Side-chain substitutions in a nanobody against a glutaredoxin

The target is a glutaredoxin from Eubacteriales: MKSFKMFYMKGCPYCRTALRVLDELKETQEKYSSVEIELIEENEQPEIAGQYDYYHVPTVYVDERKVFETQPGDSEKVIRENLIRAFDLALD

The starting nanobody, numbered sequentially along its chain, is: QVQLQESGGGLVQAGGSLRLSCAASEHIIGLDLLGWFRQAPGKEREFVAAIIVSDGSTYYADSVKGRFTISRDNAKRTQYLQMSSLKPEDTAVYYCAADYDDLSRSDGDAYEYWGQGTQVTVSS

Predicted structure:
């Protein structure tokens, strides 16, 4: 099982969307239910977050490779599609 | 969809005690704020208590301080509201709620997940 790491920040609207979508995907897609998600709040764990090269949150790494970094203006659909891709990569 | 379910409500005499429970049907990813709200007939829903999962901090409305205690069993994904020294003014439907951050813990509109409510009636 590949690692699935998501960097986020409390109070970030994109992050709230991503967290809700992660729960929905694990609830509705049995194949994703076993994927363990490591959440890192960048202000609570700055030493960990500082080891990764990203600028926007949420950002997802699978097996330490960046697979999705949210951009300003990304819709819930874009976030969902990228989270699905990240799950699929983690299960590959 | 994740569901929260309250239990433990009922009829109790003034001065009595009740313990409310709130269980989540599934793990909520990134959950950090757990709260209880209540609503009496004809009134706005009001904050009762909250607990922060990450550090265990608790917060209470002034009207319940010293009488109510919020707690959590992480292994069971269950939060509790222990109510003591109950007054008729505590009569309400009690709702549990959960959210991703504690930035607006006393604002019910900020919470993402809600239970269906459980009735607590305190007779004089």
């Amino acid at each position: 099982m590949k690692s699935f790491k998501m960097f986020y920040m409390k109070g970030c609207p994109y992050c709230r969307t991503a967290l809700r979508v992660l729960d929905e995907l694990k609830e509705t897609q049995e194949k994703y239910s076993s994927v363990e998600i490591e959440l890192i709040e960048e202000n609570e764990q700055p030493e960990i977050a500082g080891q990764y090269d990203y600028y926007h949150v949420p950002t997802v790494y699978v097996d330490e490779r960046k697979v999705f970094e949210t951009q300003p203006g990304d819709s819930e659909k874009v976030i969902r599609e990228n989270l699905i891709r990240a799950f699929d990569l983690a299960l590959d | 969809q994740v569901q929260l379910q309250e239990s433990g409500g009922g009829l109790v005499q003034a001065g009595g005690s009740l313990r409310l429970s709130c269980a989540a049907s599934e793990h909520i990813i990134g959950l950090d704020l757990l709260g209880w709200f209540r609503q009496a007939p004809g009134k706005e829903r009001e904050f009762v208590a909250a607990i922060i999962v990450s550090d265990g901090s608790t917060y209470y409305a002034d009207s319940v301080k010293g009488r109510f205690t919020i707690s959590r069993d992480n292994a069971k994904r269950t939060q509790y509201l222990q109510m003591s020294s109950l007054k008729p003014e505590d009569t309400a439907v009690y709702y549990c709620a959960a959210d991703y951050d504690d930035l607006s813990r006393s604002d019910g509109d900020a919470y993402e997940y809600w239970g269906q409510g459980t009735q607590v009636t305190v007779s004089s």

All structures and binding outcomes here are computed predictions, and none has been measured experimentally.

The first design, Ile29Arg/Tyr100Ile, is compared with the starting nanobody, which serves as the reference until a design improves on it. Ile29 in CDR1 packs against the target's Leu22, Asp23, Lys26 and Leu39, while Tyr100 in CDR3 lies on the target's Leu19 and Arg20 and hydrogen-bonds to Asp23. The pair is predicted to weaken binding. No reliable pose emerges, and either a charge among leucines or the loss of the ring could be responsible.

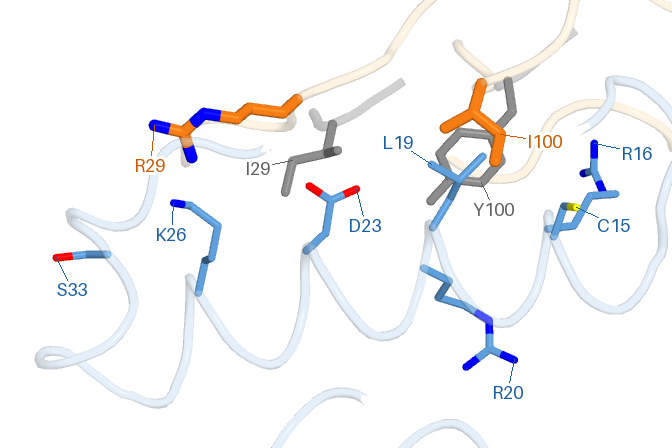
Ile29Arg/Tyr100Ile overlaid on the reference pose near the target's Leu19, Arg20, Asp23 and Lys26, with old side chains gray, new ones orange and target residues blue. The close-ups each come from a single predicted structure, whose polar contacts are dashed; the text goes by what most predictions agree on, which may be fewer bonds.

Asp99Trp replaces a CDR3 carboxylate that forms a salt bridge with the target's Arg16. This substitution is predicted to be damaging, and the nanobody's position becomes uncertain. A bulky, neutral indole cannot supply the charge pairing and may also crowd the loop.

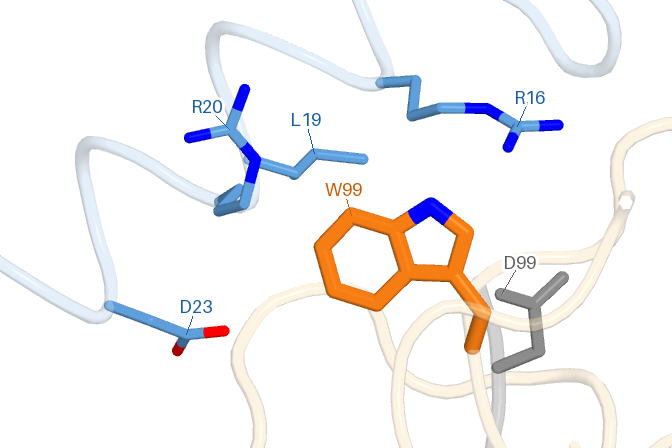
Asp99Trp beside the target's Arg16, Leu19, Arg20 and Asp23.

Asp32Glu/Tyr100Phe lengthens a CDR1 acid paired with the target's Lys10 and removes the hydroxyl that bonds to the target's Asp23. The combination is predicted to be advantageous and becomes the reference. Glu32 keeps the salt bridge, though it lies near the target's like-charged Glu44, and the binder's Asp102 now pairs with Lys10 too. Phe100 rests on the target's Arg16 as well as Leu19 and Arg20. A plain ring may suit the leucine and the hydrocarbon stems of the arginines, but the two substitutions cannot be credited separately.

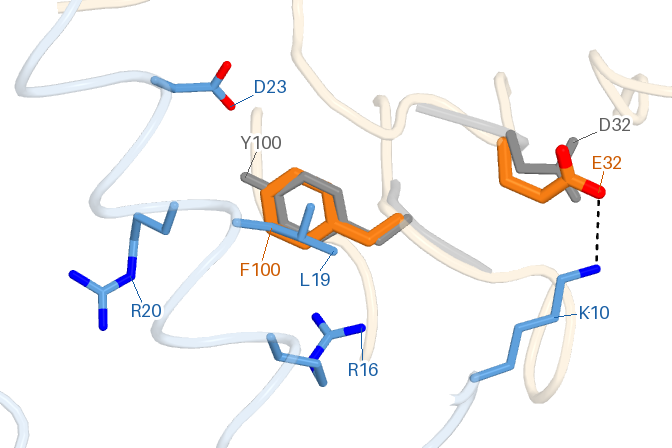
Asp32Glu/Tyr100Phe with the target's Lys10, Arg16, Leu19, Arg20 and Asp23.

Phe100Met/Asp102Gln exchanges that ring for a flexible chain and neutralizes the CDR3 acid paired with the target's Lys10. Binding is predicted to weaken sharply. The complex has no dependable pose, perhaps because a flat packing surface and a salt bridge are given up together.

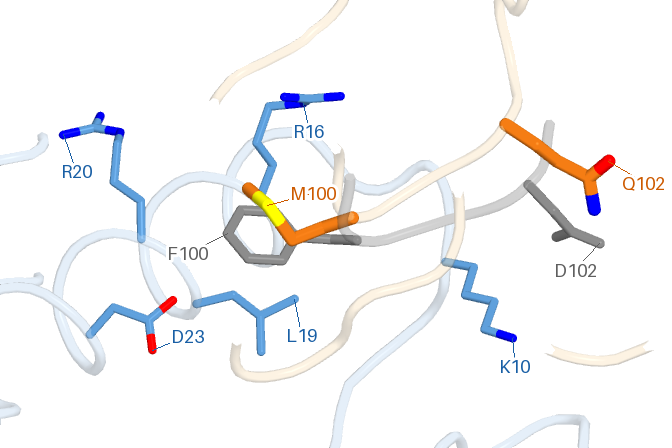
Phe100Met/Asp102Gln near the target's Lys10, Arg16, Leu19 and Arg20.

Glu32Met/Asp101Ala removes two acids. Glu32 pairs with the target's Lys10, while Asp101 in CDR3 touches Lys10, hydrogen-bonds to the target's Gly11 backbone and pairs with its Arg16. The design is predicted to be severely damaging. Its placement is unresolved, but alanine probably offers too little surface to make up for the polar contacts.

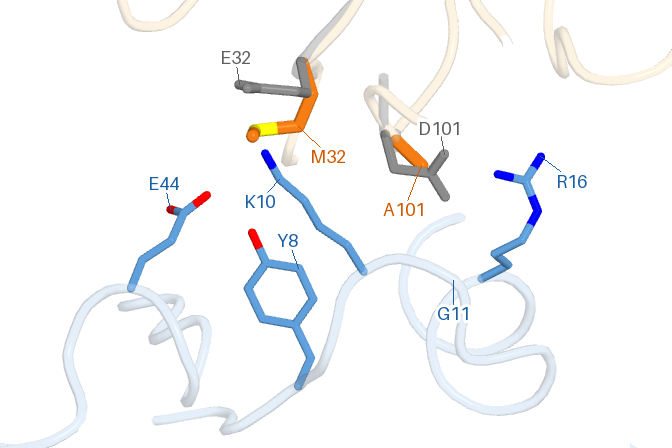
Glu32Met/Asp101Ala overlaid on the reference pose near the target's Lys10, Gly11, Arg16 and Glu44.

Asp101Trp changes the same CDR3 acid alone, again giving up its bonds to the target's Gly11 and Arg16. It is predicted to strengthen binding and is carried forward. The indole spans the target's Tyr8, Lys10, Gly11, Cys15, Arg16 and Leu19, where a strand, a loop and a helix meet. This broad packing apparently outweighs the lost bonds, even though the binder's Glu32 and Asp102 also lose their salt bridges to Lys10.

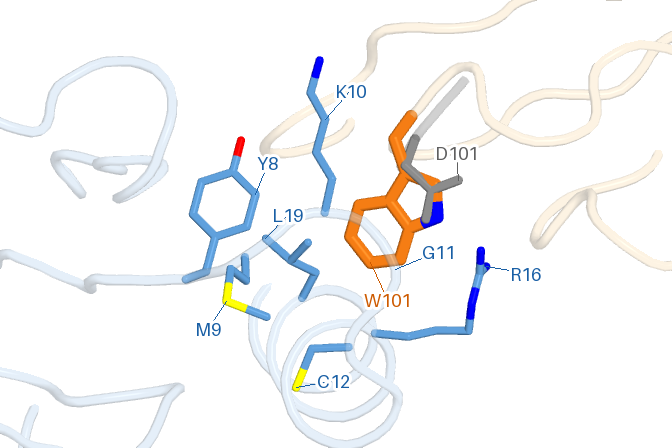
Asp101Trp among the target's Tyr8, Lys10, Gly11, Arg16 and Leu19.

Gly30His/Ser57Arg alters a CDR1 glycine that only grazes the target's Leu39 and a CDR2 serine with no consistent target contact. The pair is predicted to be highly advantageous, making it the new reference. His30 packs on Leu39, whereas Arg57 still makes no lasting contact. CDR1 also shifts its contacts: His27 now lies against the target's Asp23, Lys26 and Glu27, while the binder's Glu26 stops packing on Glu27 and Ile29 on Asp23. A better-seated CDR1 is a plausible explanation, although a contribution from Arg57 cannot be excluded.

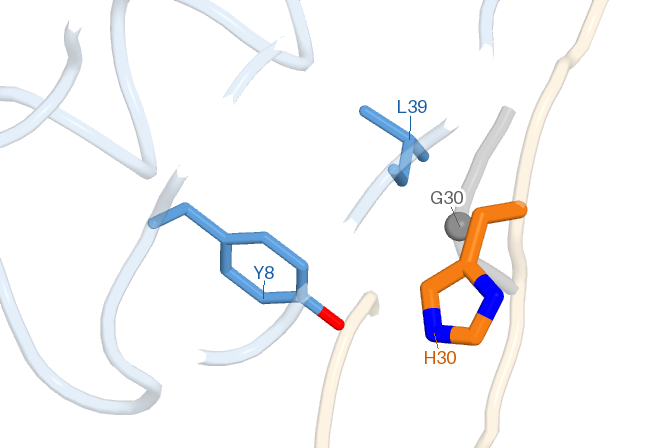
Gly30His beside the target's Tyr8 and Leu39.

Leu103Met changes a CDR3 residue resting on the target's Lys10. The substitution is predicted to be tolerated, with essentially no change in binding, and the reference keeps leucine. Methionine touches Lys10 and also the target's Gly11. Either nonpolar chain seems adequate against the lysine stem.

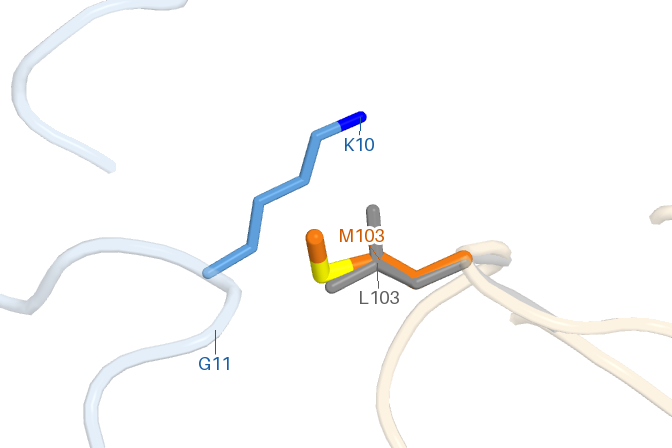
Leu103Met beside the target's Lys10 and Gly11.

Trp101Leu/Leu103Lys shrinks the side chain that reaches from the target's Tyr8 to its Leu19 and puts a positive charge where leucine meets the target's Lys10. A large weakening of binding is predicted, with no trustworthy pose. Leucine probably covers less than the indole, and the two lysines may repel each other.

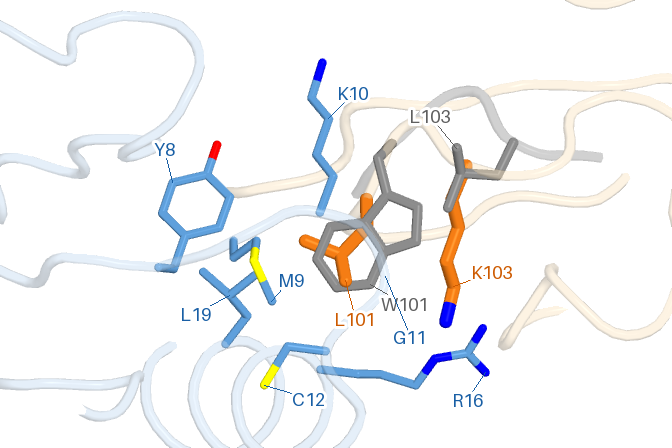
Trp101Leu/Leu103Lys near the target's Tyr8, Lys10, Gly11, Arg16 and Leu19.

In His27Ser/Tyr113Phe, the CDR1 histidine on the target's Asp23, Lys26 and Glu27 is shortened, and a CDR3 tyrosine loses the hydroxyl that bonds to Asp23. Together they are predicted to be very damaging. The binding geometry is left undefined, possibly because both substitutions remove contacts from the same stretch of helix.

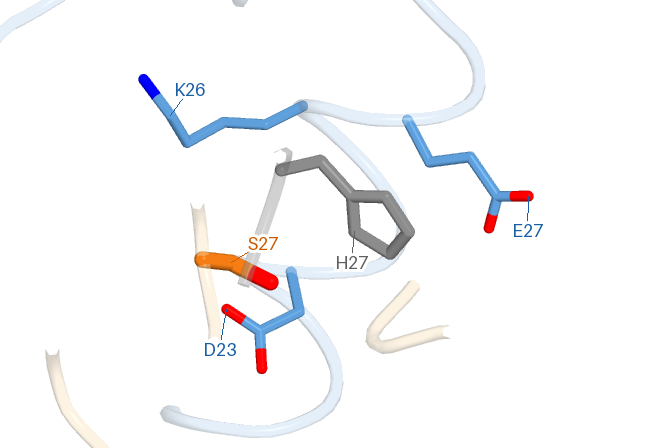
His27Ser overlaid on the reference pose beside the target's Asp23, Lys26 and Glu27.

Phe100Tyr/Trp101Asp restores two starting residues in place of the rings that cover the target's Arg16, Leu19 and their neighbors. This is predicted to weaken binding greatly. Tyr100 hydrogen-bonds to the target's Asp23 and Arg20 backbone but no longer packs on Arg16. Asp101 recovers its bonds to the target's Gly11 and Arg16, the binder's His30 bonds to the target's Tyr8, and Asp102 pairs with Lys10 again. These added polar contacts appear to be a poor exchange for the lost packing.

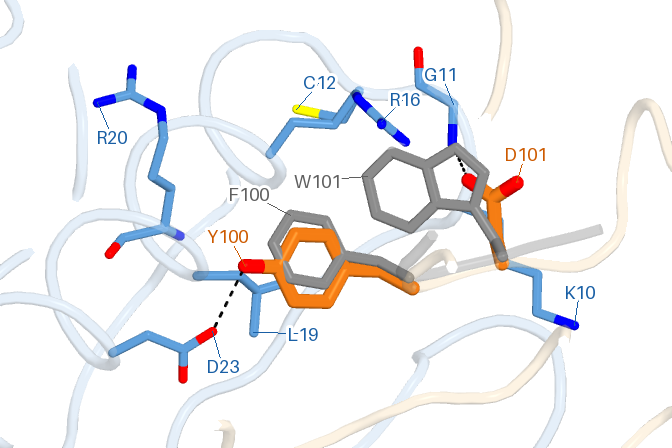
Phe100Tyr/Trp101Asp with the target's Lys10, Gly11, Arg16, Leu19, Arg20 and Asp23.

Phe100Tyr/Ala110Ser adds one hydroxyl to the ring on the target's Arg16, Leu19 and Arg20, and another to a CDR3 alanine that just brushes Arg16. The design is predicted to be strongly damaging. Tyr100 again bonds to the target's Asp23 and Arg20 backbone, this time losing its packing on Arg20, while Ser110 remains peripheral. The tyrosine hydroxyl may cost more to strip of water than its bonds repay.

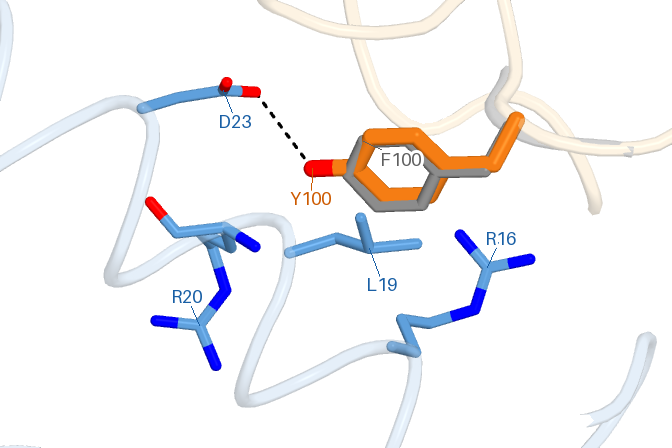
Phe100Tyr, from the design with Ala110Ser, beside the target's Arg16, Leu19, Arg20 and Asp23.

Phe100Tyr/Ala110Gly makes the same ring substitution but deletes the methyl group at the fringe of the target's Arg16. Here too, binding is predicted to weaken markedly. Tyr100 makes the same contacts as in the preceding design, and Gly110 hardly reaches the target. The shared tyrosine is the likelier cause, though it is never introduced alone, and Ala110 could matter to the shape of the loop.

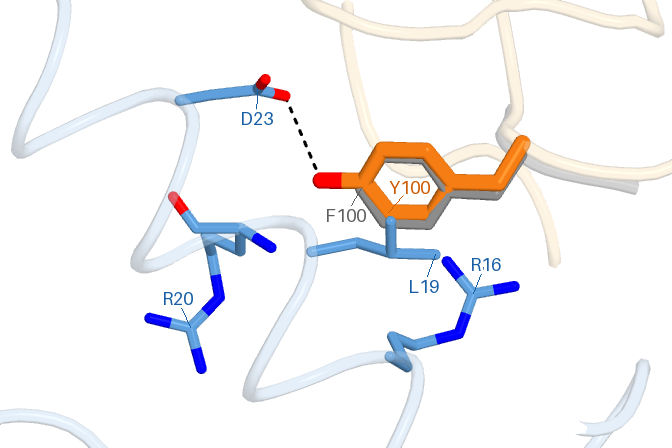
Phe100Tyr, from the design with Ala110Gly, beside the target's Arg16, Leu19, Arg20 and Asp23.

Asp99Asn/Tyr113Arg neutralizes the acid paired with the target's Arg16 and replaces the tyrosine bonded to the target's Asp23. The predicted effect is severely damaging, and no pose can be assigned with confidence. Arginine could in principle pair with Asp23, but both substitutions make the binder more positive near the target's Arg16 and Arg20, which is probably unfavorable.

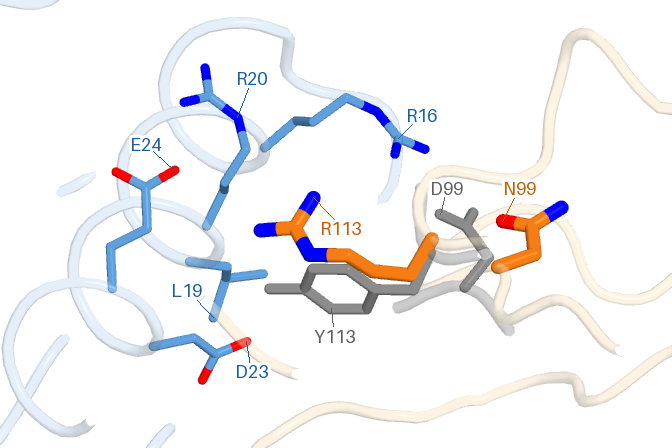
Asp99Asn/Tyr113Arg overlaid on the reference pose near the target's Arg16, Arg20, Asp23 and Glu24.

Ile29Leu/Trp101Asp moves the branch point of the side chain on the target's Leu22, Lys26 and Leu39, and removes the indole lying between the target's Tyr8 and Leu19. The pair is predicted to weaken binding. Leu29 keeps the backbone hydrogen bond to the target's Asp23 but trades Leu39 for Ile37, and Asp101 regains its bonds to the target's Gly11 and Arg16. Since aspartate has already proved less favorable than tryptophan here, it may account for the decline, leaving the effect of Leu29 uncertain.

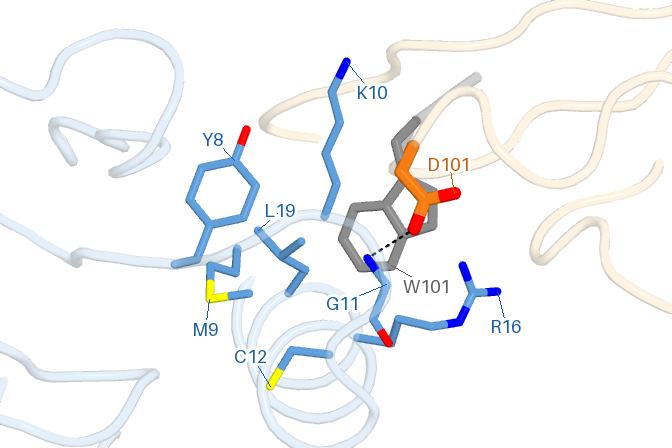
Trp101Asp among the target's Tyr8, Lys10, Gly11, Arg16 and Leu19.

Ile29Tyr alone puts an aromatic ring in place of the branched chain on the target's Leu22, Lys26 and Leu39. It is predicted to be highly damaging. Tyr29 packs on the target's Lys26 and Ile37 and hydrogen-bonds to the Ile37 backbone, but it leaves both leucines, and the binder's His27 stops packing on the target's Asp23. The site seems to fit a compact aliphatic group better than a long ring with a polar tip.

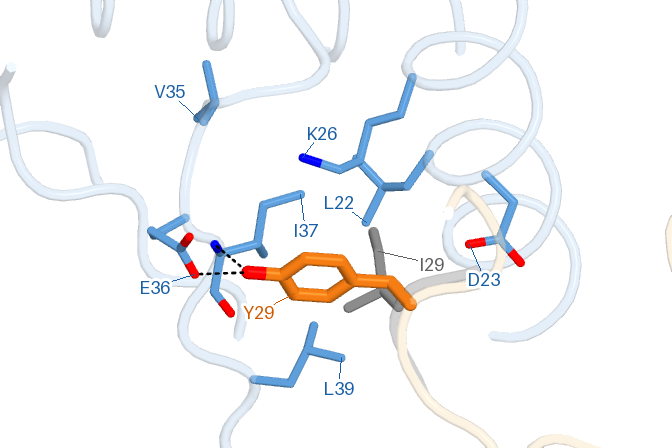
Ile29Tyr near the target's Leu22, Asp23, Lys26, Ile37 and Leu39.

Tyr113Phe, now on its own, removes only the hydroxyl that bonds to the target's Asp23. Binding is predicted to weaken substantially. Phe113 scarcely contacts Asp23, and the binder's Glu112 loses its packing on the target's Arg20. This hydroxyl therefore appears to be an important partner for the carboxylate, and its loss could explain much of the His27Ser/Tyr113Phe result. The same exchange accompanies a gain at position 100, so the value of a hydroxyl evidently depends on its surroundings.

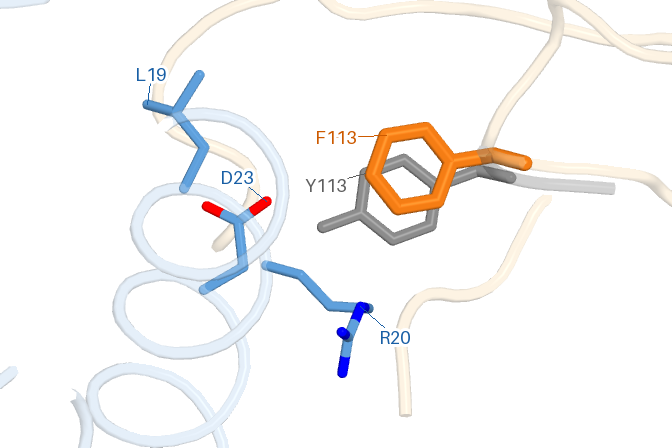
Tyr113Phe beside the target's Leu19, Arg20 and Asp23.

Ile28Leu/Phe100Leu alters a CDR1 residue that packs on the target's Asp23 and the ring over its Arg16, Leu19 and Arg20. These substitutions are predicted to be very damaging and yield no reliable pose. Isoleucine, methionine and leucine at position 100 all occur in designs that fare worse, which suggests a need for a ring, although each comes with a second substitution.

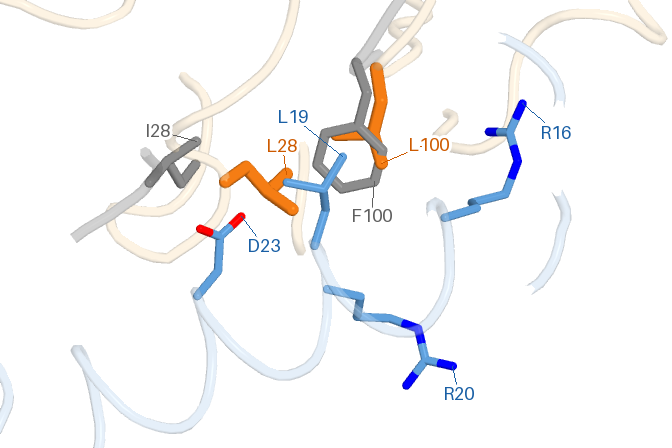
Ile28Leu/Phe100Leu near the target's Arg16, Leu19, Arg20 and Asp23.

Ile29Trp/Leu103Tyr enlarges the side chain on the target's Leu22, Lys26 and Leu39 along with the one on its Lys10. The design is predicted to weaken binding greatly, and its pose is uncertain. In light of Ile29Tyr, an indole is probably a poor fit at position 29, while the effect of Tyr103 cannot be separated out.

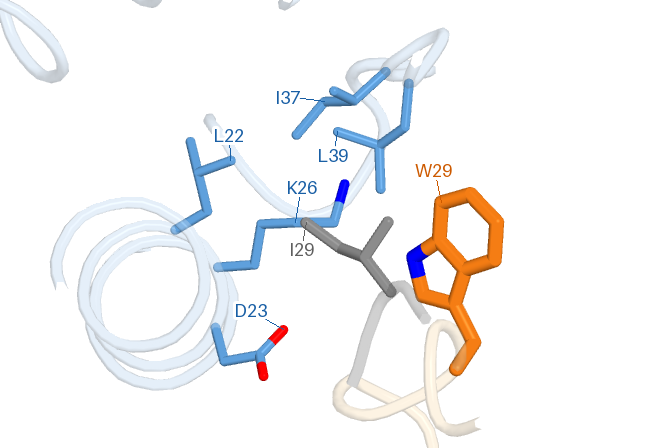
Ile29Trp near the target's Leu22, Asp23, Lys26, Ile37 and Leu39.

The best design is thus the reference carrying Gly30His/Asp32Glu/Ser57Arg/Tyr100Phe/Asp101Trp. It has a confidently modelled interface and is predicted to bind much more strongly than the starting nanobody. Its sequence is: QVQLQESGGGLVQAGGSLRLSCAASEHIIHLELLGWFRQAPGKEREFVAAIIVSDGRTYYADSVKGRFTISRDNAKRTQYLQMSSLKPEDTAVYYCAADFWDLSRSDGDAYEYWGQGTQVTVSS

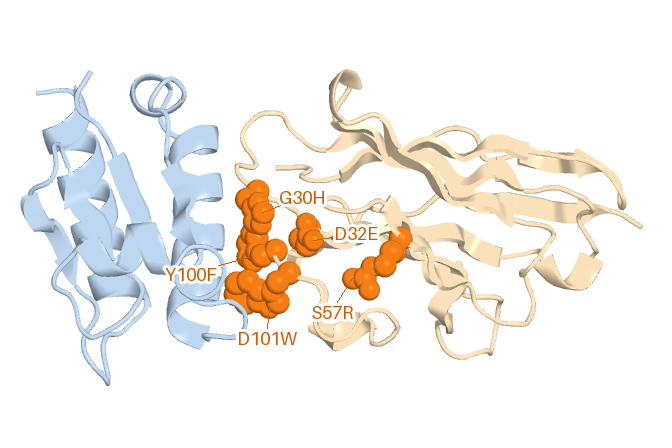
The final complex, with the target pale blue, the binder pale orange and the side chains that differ from the start as orange spheres.

For this target, the predictions favor close packing along the helix running from Cys15 to Glu27, supported by a few specific polar contacts. In CDR3, they favor tryptophan at position 101, between the target's Tyr8, its Lys10–Gly11 loop and the helix, and phenylalanine at position 100, over Arg16, Leu19 and Arg20. Asp99 and Glu112 supply negative charge to the target's Arg16, with Glu112 also pairing with Arg20, and Tyr113 needs its hydroxyl for the target's Asp23. Leucine or methionine serves at position 103.

In CDR1, the favored arrangement has compact Ile29 against the target's Leu22, Lys26 and Leu39, His30 on Leu39, and His27 and Ile28 on the helix near Asp23. The binder's Glu32 and Arg57 are carried along without evidence of a benefit of their own.

The predictions argue against an aromatic ring at position 29, removal of the acid at 99 and loss of the hydroxyl at 113. On the less direct evidence of paired substitutions, they also disfavor tyrosine or aliphatic chains at 100. Above all, extra hydrogen bonds and salt bridges are not expected to compensate for giving up the broad packing at 101.